# Design review: an antibody Fv against Cmr5

The site on Cmr5, a CRISPR type III-B/RAMP module-associated protein, poses a problem of mixed chemistry. Its helices and loops set acidic side chains beside lysines, with small nonpolar patches in between. A binder has to cover this surface without stripping water from charged groups and leaving them unpartnered.

Target sequence: MNLEYEAAKTAHYIVKECEQGGISSREVENVITKTLGVLQENGIYGCIIYLYSLSDDKESNNIIISKLLQMLKLLGVETPVNVNDYENVLKFIIDNVCNDLEKLLMLKQLWEQTLVYARYASKARK

Starting Fv: VH: QVQLVQSGAEVKKPGSSVKVSCKVSGGSFRSYGYNWVRQAPGQGLEWMGRINPSRGTTNYAQKFQGRVTITADESTSTAYMELSSLRSEDTAVYYCARGNGFFSADIWGQGTMVTVSS VL: DIQMTQSPSSLSASVGDRVTITCQASQDILFNVNWYQHKPGKAPNLLISDATILQTGVPSRFSGSGSGTHFTFTISSLQPEDIATYYCQHTQGALGGTFGQGTKLEIK

Predicted complex (target, then binder):
């Protein structure tokens, strides 16, 4: 499994799906940049809370959340959680990622790489 | 509980138009996307298009581009699908379905039978 | 355009059998596949989202697997109430997407 390749591929689909959902390239870049900053400053848990705090457009907001959560499968973590169920998503992350330092650090690195690539991809589409 | 209730069955002549409604109750209307899917007798499911009411964006399957118009009325929490230039092969059950950020259609209307005949 | 090729088109099996249905995407679509059950006279029912996520209230005998271009749907022990047509759907992008042709499942 090439994690750099998977991060690049996921980043491509995040940007593409956001734009197909009617989010401008500038707005996509802004959301990605802020998400990356929150992830770097506050870690996985803070990043998830931030994403759920965004606007009422659940269709658009769920694209980033779902793609990042799907990446847990690459680390061998099953994710039977509906992304619309905010409290269950948080509980799942606490129970299955936040209590395991190796998984926490690997996931943070994976999400950082994905968001960096997504930021570049959104800039390139201007 | 969120429910999608569609308008009743219709019989139409070739060349006319049909407009099917899908009223959403028991939850937020503007927070989700709404898909239209049909099934002709003896055929599979066919995605027609969708609308995101909060952004005003629509997406249509290429087969229906130019004949389908999907709209939403936030004041009545109702999505609409209008299909024009009807042909006999447009005879089908038409479903509306609520999507989410995965575009999974997790809540479906009861379906609307549209029969196109001379 | 992403095409979903579903096989088999029909399947006959006995109660208690393990049933497997496959869906092939014409290009890599990550995990972006849903599986639906559709019974005559009813609306389609979402069973599995994102290739593997079982929906609330769906019996545990249903499962999905795969990523990229090859996806499978499994019923571990077929029950009489599982008579239906099953569809895969790609969900790459905000657009929703193309359904497979369907698999009509019959109990012999």
């Amino acid at each position: 499994m090439n994690l750099e390749y998977e991060a690049a591929k996921t980043a491509h689909y995040i940007v593409k799906e956001c734009e197909q959902g009617g989010i401008s390239s500038r707005e996509v870049e802004n959301v990605i940049t802020k998400t990356l900053g929150v992830l770097q400053e506050n870690g996985i848990y803070g990043c998830i809370i931030y994403l759920y705090s965004l606007s009422d457009d659940k269709e658009s907001n769920n694209i980033i959340i779902s793609k990042l959560l799907q990446m847990l499968k690459l680390l061998g973590v099953e994710t039977p959680v509906n992304v619309n169920d905010y409290e269950n998503v948080l509980k799942f992350i606490i129970d299955n990622v936040c209590n395991d330092l190796e998984k926490l650090l690997m996931l943070k690195q994976l999400w950082e790489q994905t968001l960096v690539y997504a930021r570049y991809a959104s800039k390139a589409r201007k | 509980q969120v429910q999608l209730v569609q308008s009743g069955a219709e019989v139409k002549k070739p060349g006319s138009s049909v407009k099917v409604s899908c009223k959403v109750s028991g939850g937020s209307f503007r927070s989700y996307g709404y898909n239209w899917v049909r099934q002709a007798p003896g055929q599979g499911l066919e995605w027609m298009g969708r609308i995101n009411p909060s952004r005003g964006t629509t997406n249509y399957a290429q087969k229906f581009q130019g004949r389908v118009t999907i709209t939403a009325d936030e004041s009545t929490s109702t999505a609409y699908m209008e299909l024009s230039s009807l042909r006999s092969e447009d005879t089908a059950v038409y479903y509306c379905a609520r999507g989410n950020g995965f575009f999974s259609a997790d809540i479906w209307g009861q379906g609307t039978m549209v029969t196109v005949s001379s | 355009d992403i095409q979903m090729t579903q096989s088999p088109s029909s399947l006959s099996a006995s109660v208690g059998d393990r049933v497997t249905i496959t869906c092939q995407a014409s290009q890599d679509i990550l995990f972006n596949v849903n599986w639906y059950q559709h019974k005559p006279g009813k609306a389609p029912n979402l069973l599995i989202s994102d290739a593997t996520i079982l929906q609330t209230g769906v019996p545990s005998r249903f499962s999905g697997s795969g990523s990229g271009t090859h996806f499978t749907f499994t019923i571990s022990s077929l029950q009489p109430e599982d008579i239906a047509t099953y569809y895969c759907q790609h969900t790459q992008g905000a657009l929703g997407g193309t359904f497979g042709q369907g698999t009509k499942l019959e109990i012999k």

Binder residues carry H: for the heavy chain or L: for the light chain, and target residues have no prefix. Numbering is sequential along each chain rather than by an antibody scheme. Each step modifies the incumbent, the best design so far. All structures and binding effects here are computed, and only experiments could confirm them.

## 1. L:A94L

Predicted affinity increases with L:A94L in CDR-L3. Alanine only grazes Q20, whereas leucine reaches G21, E59 and I63, and L:N32 gains a hydrogen bond to Q70. The larger nonpolar side chain probably fills space that alanine leaves open. This design becomes the incumbent.

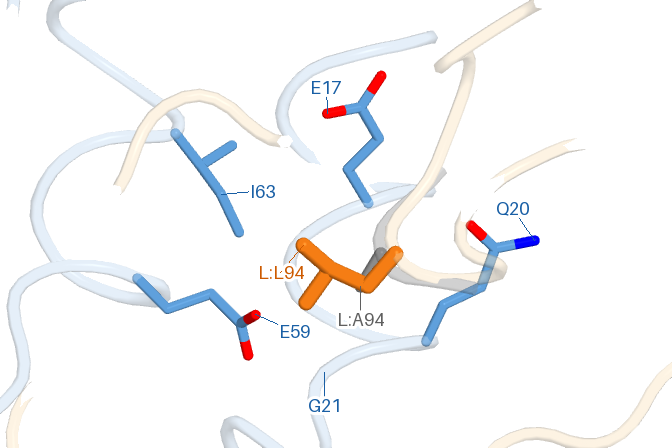
L:A94L near E17, Q20, G21, E59 and I63, with the old side chain gray, the new one orange and target residues blue. Here and below, any dashes link polar atoms that lie close in one sampled model; some don't hold up in repeat predictions, and the text doesn't count them.

## 2. H:N52S and L:Q92G

Pairing H:N52S in CDR-H2 with L:Q92G in CDR-L3 decreases predicted affinity. Asparagine hydrogen-bonds to D57, E59 and S60, while the shorter serine holds only E59. Glycine gives up glutamine's packing against Y13 and its hydrogen bond to E17. New H:F102 contacts with E17 and C18 apparently do not compensate. The step cannot apportion the loss, and neither substitution is kept.

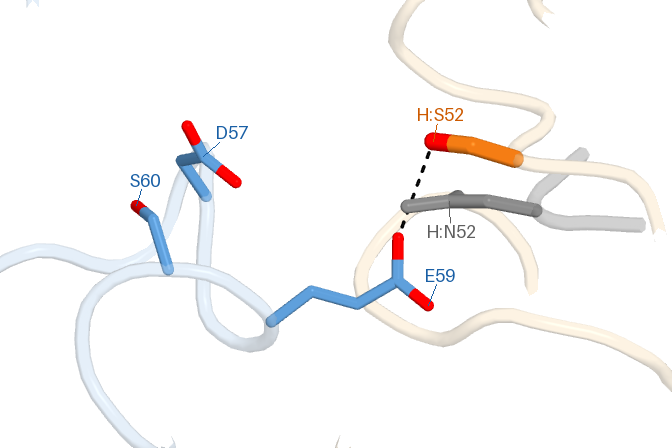
H:N52S beside D57, E59 and S60.

## 3. H:S31R

H:S31R in CDR-H1 leaves predicted affinity essentially unchanged. The backbone-to-backbone hydrogen bond with K58 survives. Arginine adds packing against D56 and K58, but its positive charge sits near that lysine, which may cancel the benefit. The incumbent keeps serine.

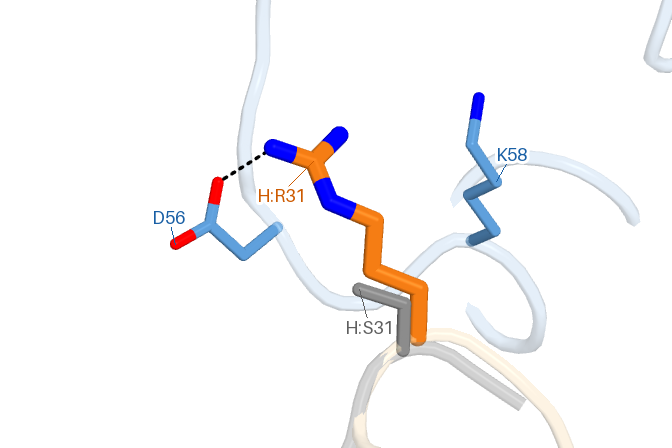
H:S31R with D56 and K58.

## 4. H:R50K and L:D28Y

Predicted affinity decreases sharply when H:R50K in CDR-H2 accompanies L:D28Y in CDR-L1. In the incumbent, H:R50 forms a salt bridge with E59, and L:D28 forms one with K9. The variant cannot be placed reliably on the target, so its contacts are unknown. Disruption of both bridges is plausible, since lysine is shorter than arginine and tyrosine is uncharged, but neither substitution can be blamed individually. Both are dropped.

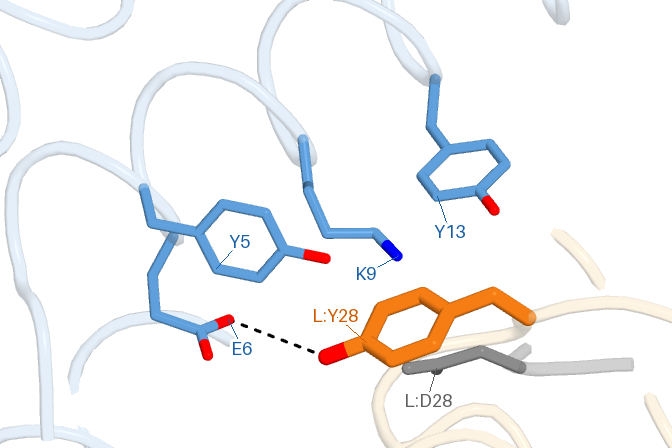
L:D28Y with Y5, E6, K9 and Y13.

## 5. H:R55L

With H:R55L in CDR-H2, predicted affinity decreases. Arginine forms salt bridges with E27 and D57, hydrogen-bonds to S60 and lies against I23. Leucine merely rests against E59, and in the shifted pose H:S31 and H:Y32 lose their contacts with K58. Removing a cation from this acidic patch is the likely cost, and arginine stays.

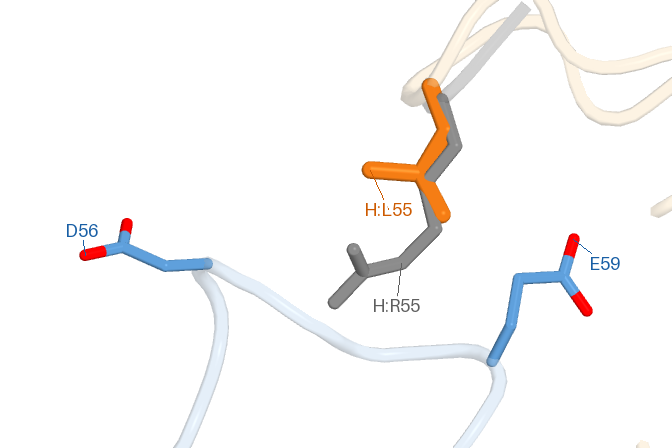
H:R55L near D56 and E59, with the old binder superimposed on the new pose.

## 6. H:R55Y

H:R55Y brings a large decrease in predicted affinity. Tyrosine hydrogen-bonds to the backbone of D57, K58 and E59, but these neutral interactions seem a poor exchange for two salt bridges. The same CDR-H1 contacts with K58 disappear, as does the bond from H:N52 to D57. The incumbent stands.

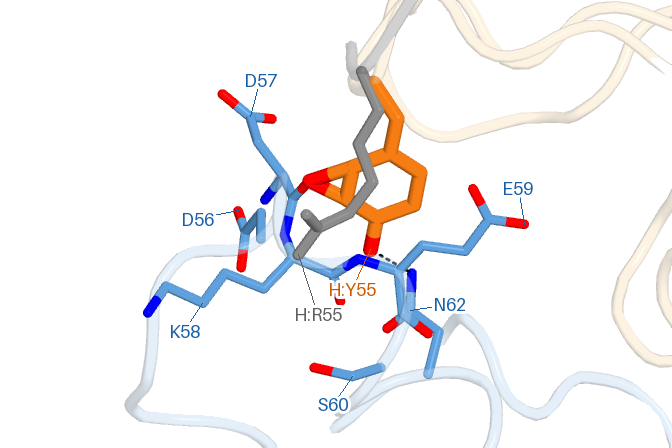
H:R55Y near D57, K58, E59 and S60, with the old binder overlaid on the new pose.

## 7. H:R55W

Predicted affinity also decreases steeply with H:R55W. Tryptophan covers G22, I23 and D57 and hydrogen-bonds to D57, yet H:N52 and H:S54 both lose their bonds to that aspartate. All three replacements remove the positive charge, and rigid aromatic bulk may add a further penalty by disturbing neighbors. H:R55 is retained.

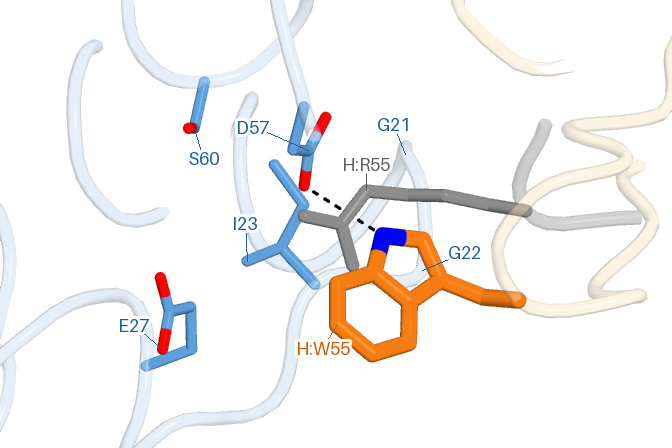
H:R55W among G22, I23, E27, D57 and S60.

## 8. H:N52S

On its own, H:N52S decreases predicted affinity. Serine again keeps the hydrogen bond to E59 and loses those to D57 and S60, while H:S31 and H:Y32 lose their K58 contacts. Asparagine's longer amide appears to link partners that one hydroxyl cannot span. The substitution is discarded, and it could account for step 2 without any harm from L:Q92G.

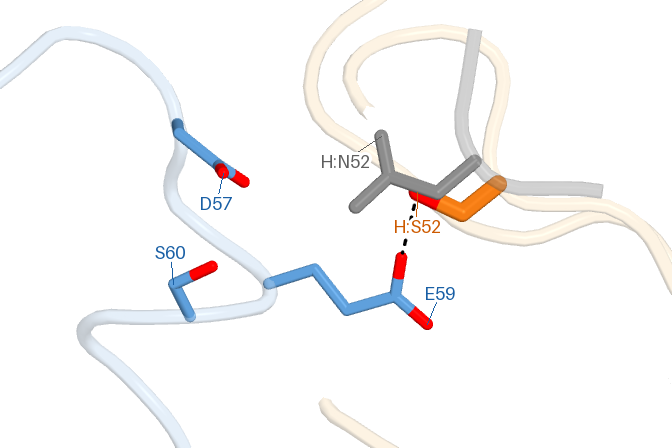
The single substitution H:N52S with D57, E59 and S60.

## 9. L:I53T

L:I53T in CDR-L2 increases predicted affinity. Isoleucine offers only nonpolar contact with P80 and V81. Threonine still touches V81 and adds hydrogen bonds to K73, E78 and T79, while neighboring L:T52 gains one to E78. A branched side chain bearing a hydroxyl seems better matched to this polar edge of the site. It joins L:A94L in the incumbent.

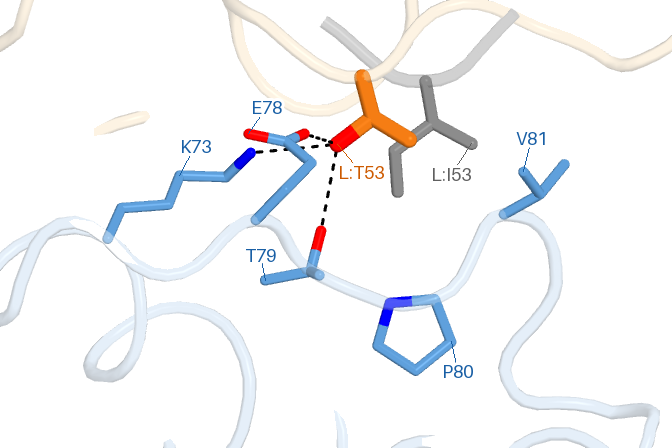
L:I53T beside K73, E78, T79, P80 and V81.

## 10. L:D28W

Predicted affinity decreases with L:D28W. Tryptophan preserves the packing against K9 and the backbone hydrogen bond to Y13, but cannot form aspartate's salt bridge with K9. Nearby, L:Q27 loses its bond to Y13 and L:L30 its contact with K67. The missing charge is a likely cause, consistent with the tyrosine variant in step 4. Aspartate remains.

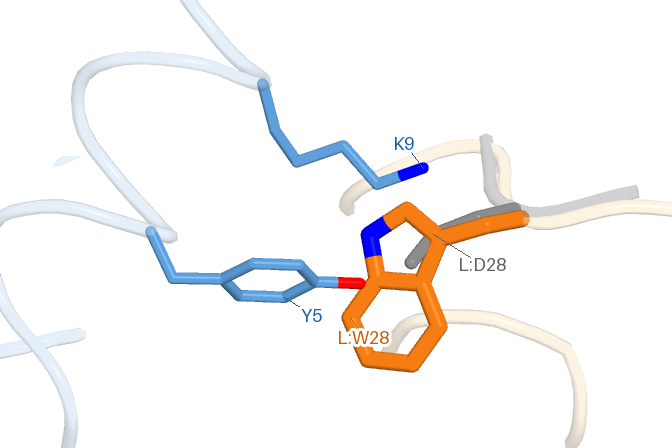
L:D28W next to Y5 and K9.

## 11. H:S31N and H:N52R

Together, H:S31N and H:N52R decrease predicted affinity. H:N31 loses serine's hydrogen bonds with the backbone of D56 and K58 and scarcely reaches E59. H:R52 replaces asparagine's hydrogen bonds to D57 and S60 with salt bridges to D57 and E59 and a bond to the G21 backbone. The lost CDR-H1 contacts may outweigh these gains, or a third arginine may crowd CDR-H2. The pair is set aside with its effects unseparated.

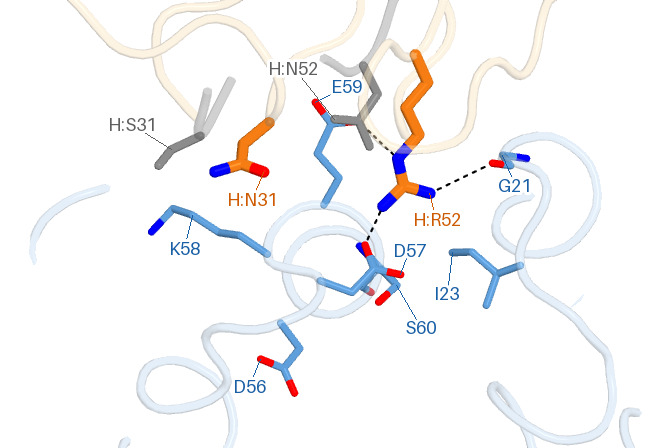
H:S31N and H:N52R with G21, I23 and the stretch from D56 to S60.

## 12. H:Y32T

Predicted affinity holds roughly steady after H:Y32T in CDR-H1. Tyrosine lies against K58 and N84, whereas threonine makes no persistent target contact. The ring's packing therefore seems to contribute little, though the incumbent keeps it.

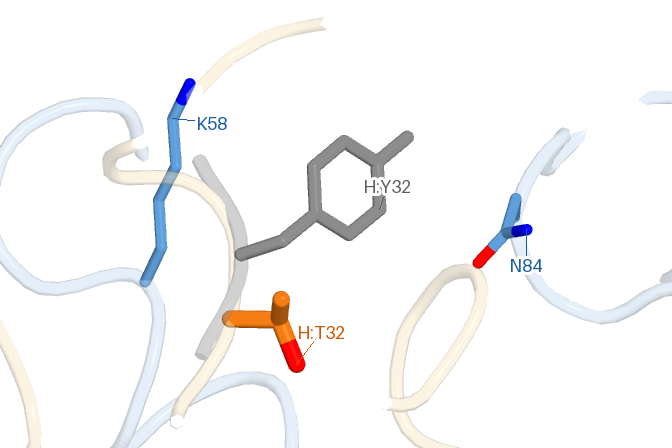
H:Y32T with K58 and N84.

## 13. H:R30Q

H:R30Q, also in CDR-H1, makes little difference to predicted affinity. Arginine only brushes D56 in this incumbent and glutamine finds no lasting partner, so there is probably little to lose. The substitution is not carried forward.

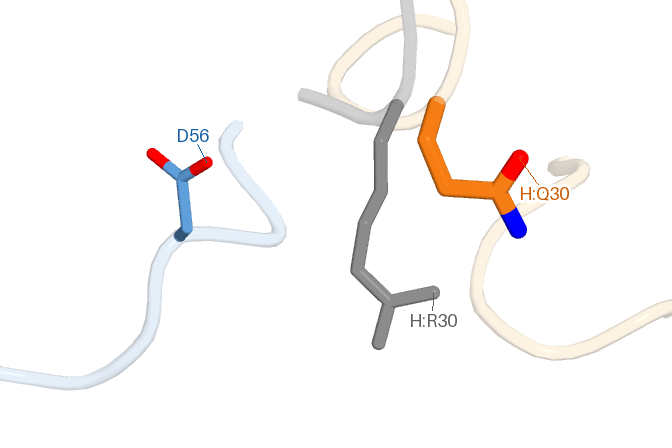
H:R30Q near D56.

## 14. H:D106E

With H:D106E in CDR-H3, predicted affinity stays about level. Aspartate has no stable target contact, and the longer glutamate only just reaches N82. A new hydrogen bond from H:N100 to the V81 backbone brings no evident benefit. The incumbent is unchanged.

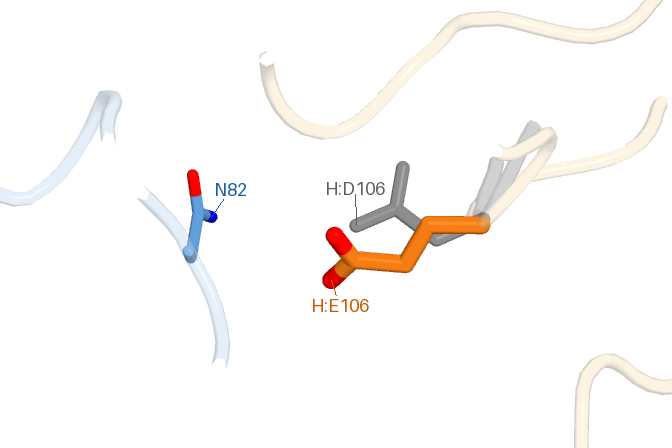
H:D106E near N82.

## 15. H:G101R and L:Q92G

Combining H:G101R in CDR-H3 with L:Q92G increases predicted affinity. Where H:G101 only skims the surface, arginine lies against Y52, N62 and N84, forms a salt bridge with D56, and hydrogen-bonds to N62 and, through backbone, to N84. L:Q92 touches the target only lightly in this incumbent, as does its replacement.

Nearby contacts reorganize: H:R30 gains a salt bridge with D57, H:N52 loses its bond to D57, and H:R55 leaves I23 and bonds to the backbone of D57 and K58. The new arginine is the more plausible contributor, but neither substitution is tested alone. Both are adopted.

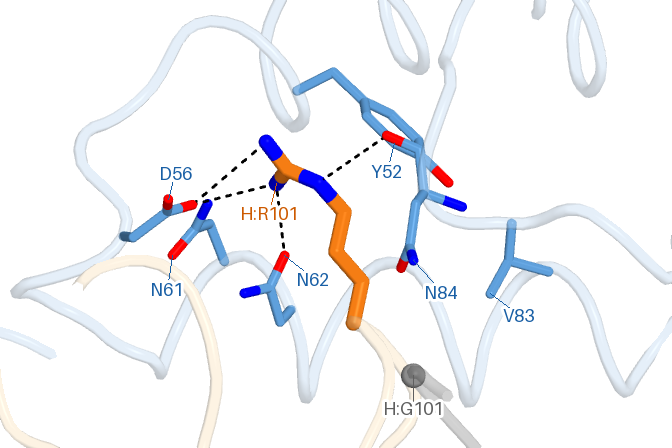
H:G101R among Y52, D56, N61, N62, V83 and N84.

## The final design and what the target favors

The best design carries L:A94L, L:I53T, H:G101R and L:Q92G. Its predicted affinity is far higher than that of the starting Fv, and its interface is modelled with confidence.

Final Fv: VH: QVQLVQSGAEVKKPGSSVKVSCKVSGGSFRSYGYNWVRQAPGQGLEWMGRINPSRGTTNYAQKFQGRVTITADESTSTAYMELSSLRSEDTAVYYCARGNRFFSADIWGQGTMVTVSS VL: DIQMTQSPSSLSASVGDRVTITCQASQDILFNVNWYQHKPGKAPNLLISDATTLQTGVPSRFSGSGSGTHFTFTISSLQPEDIATYYCQHTGGLLGGTFGQGTKLEIK

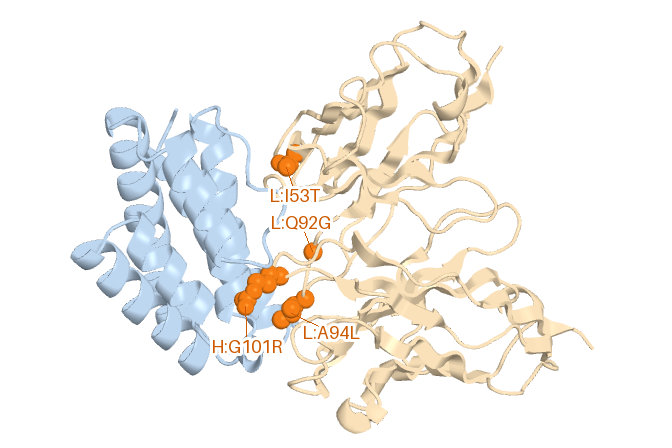
The final complex, with Cmr5 pale blue, the binder pale orange and side chains that differ from the start as orange spheres.

The predictions favor charges matched to each part of the site. The acidic region around E27 and D57 calls for arginine at H:55, supported by an asparagine at H:52, while K9 suits an aspartate at L:28. H:R50 against E59 and H:R101 against D56 fit the same pattern, although their evidence comes from paired substitutions.

Elsewhere, they favor a nonpolar leucine at L:94 near I63 and a small hydroxyl-bearing side chain at L:53 facing K73, E78 and T79. H:F102, H:F103, L:L30 and L:F31 supply much of the modelled nonpolar packing, but remain untested. Single substitutions at H:30, H:31, H:32 and H:106 suggest some tolerance there, though they precede H:R30's final salt bridge.

The predictions argue against uncharged replacements at H:55, especially aromatic ones, against shortening H:52 to serine, and against trading the acid at L:28 for a ring. Added bulk looks most promising where a small residue leaves room and no existing polar network has to be sacrificed.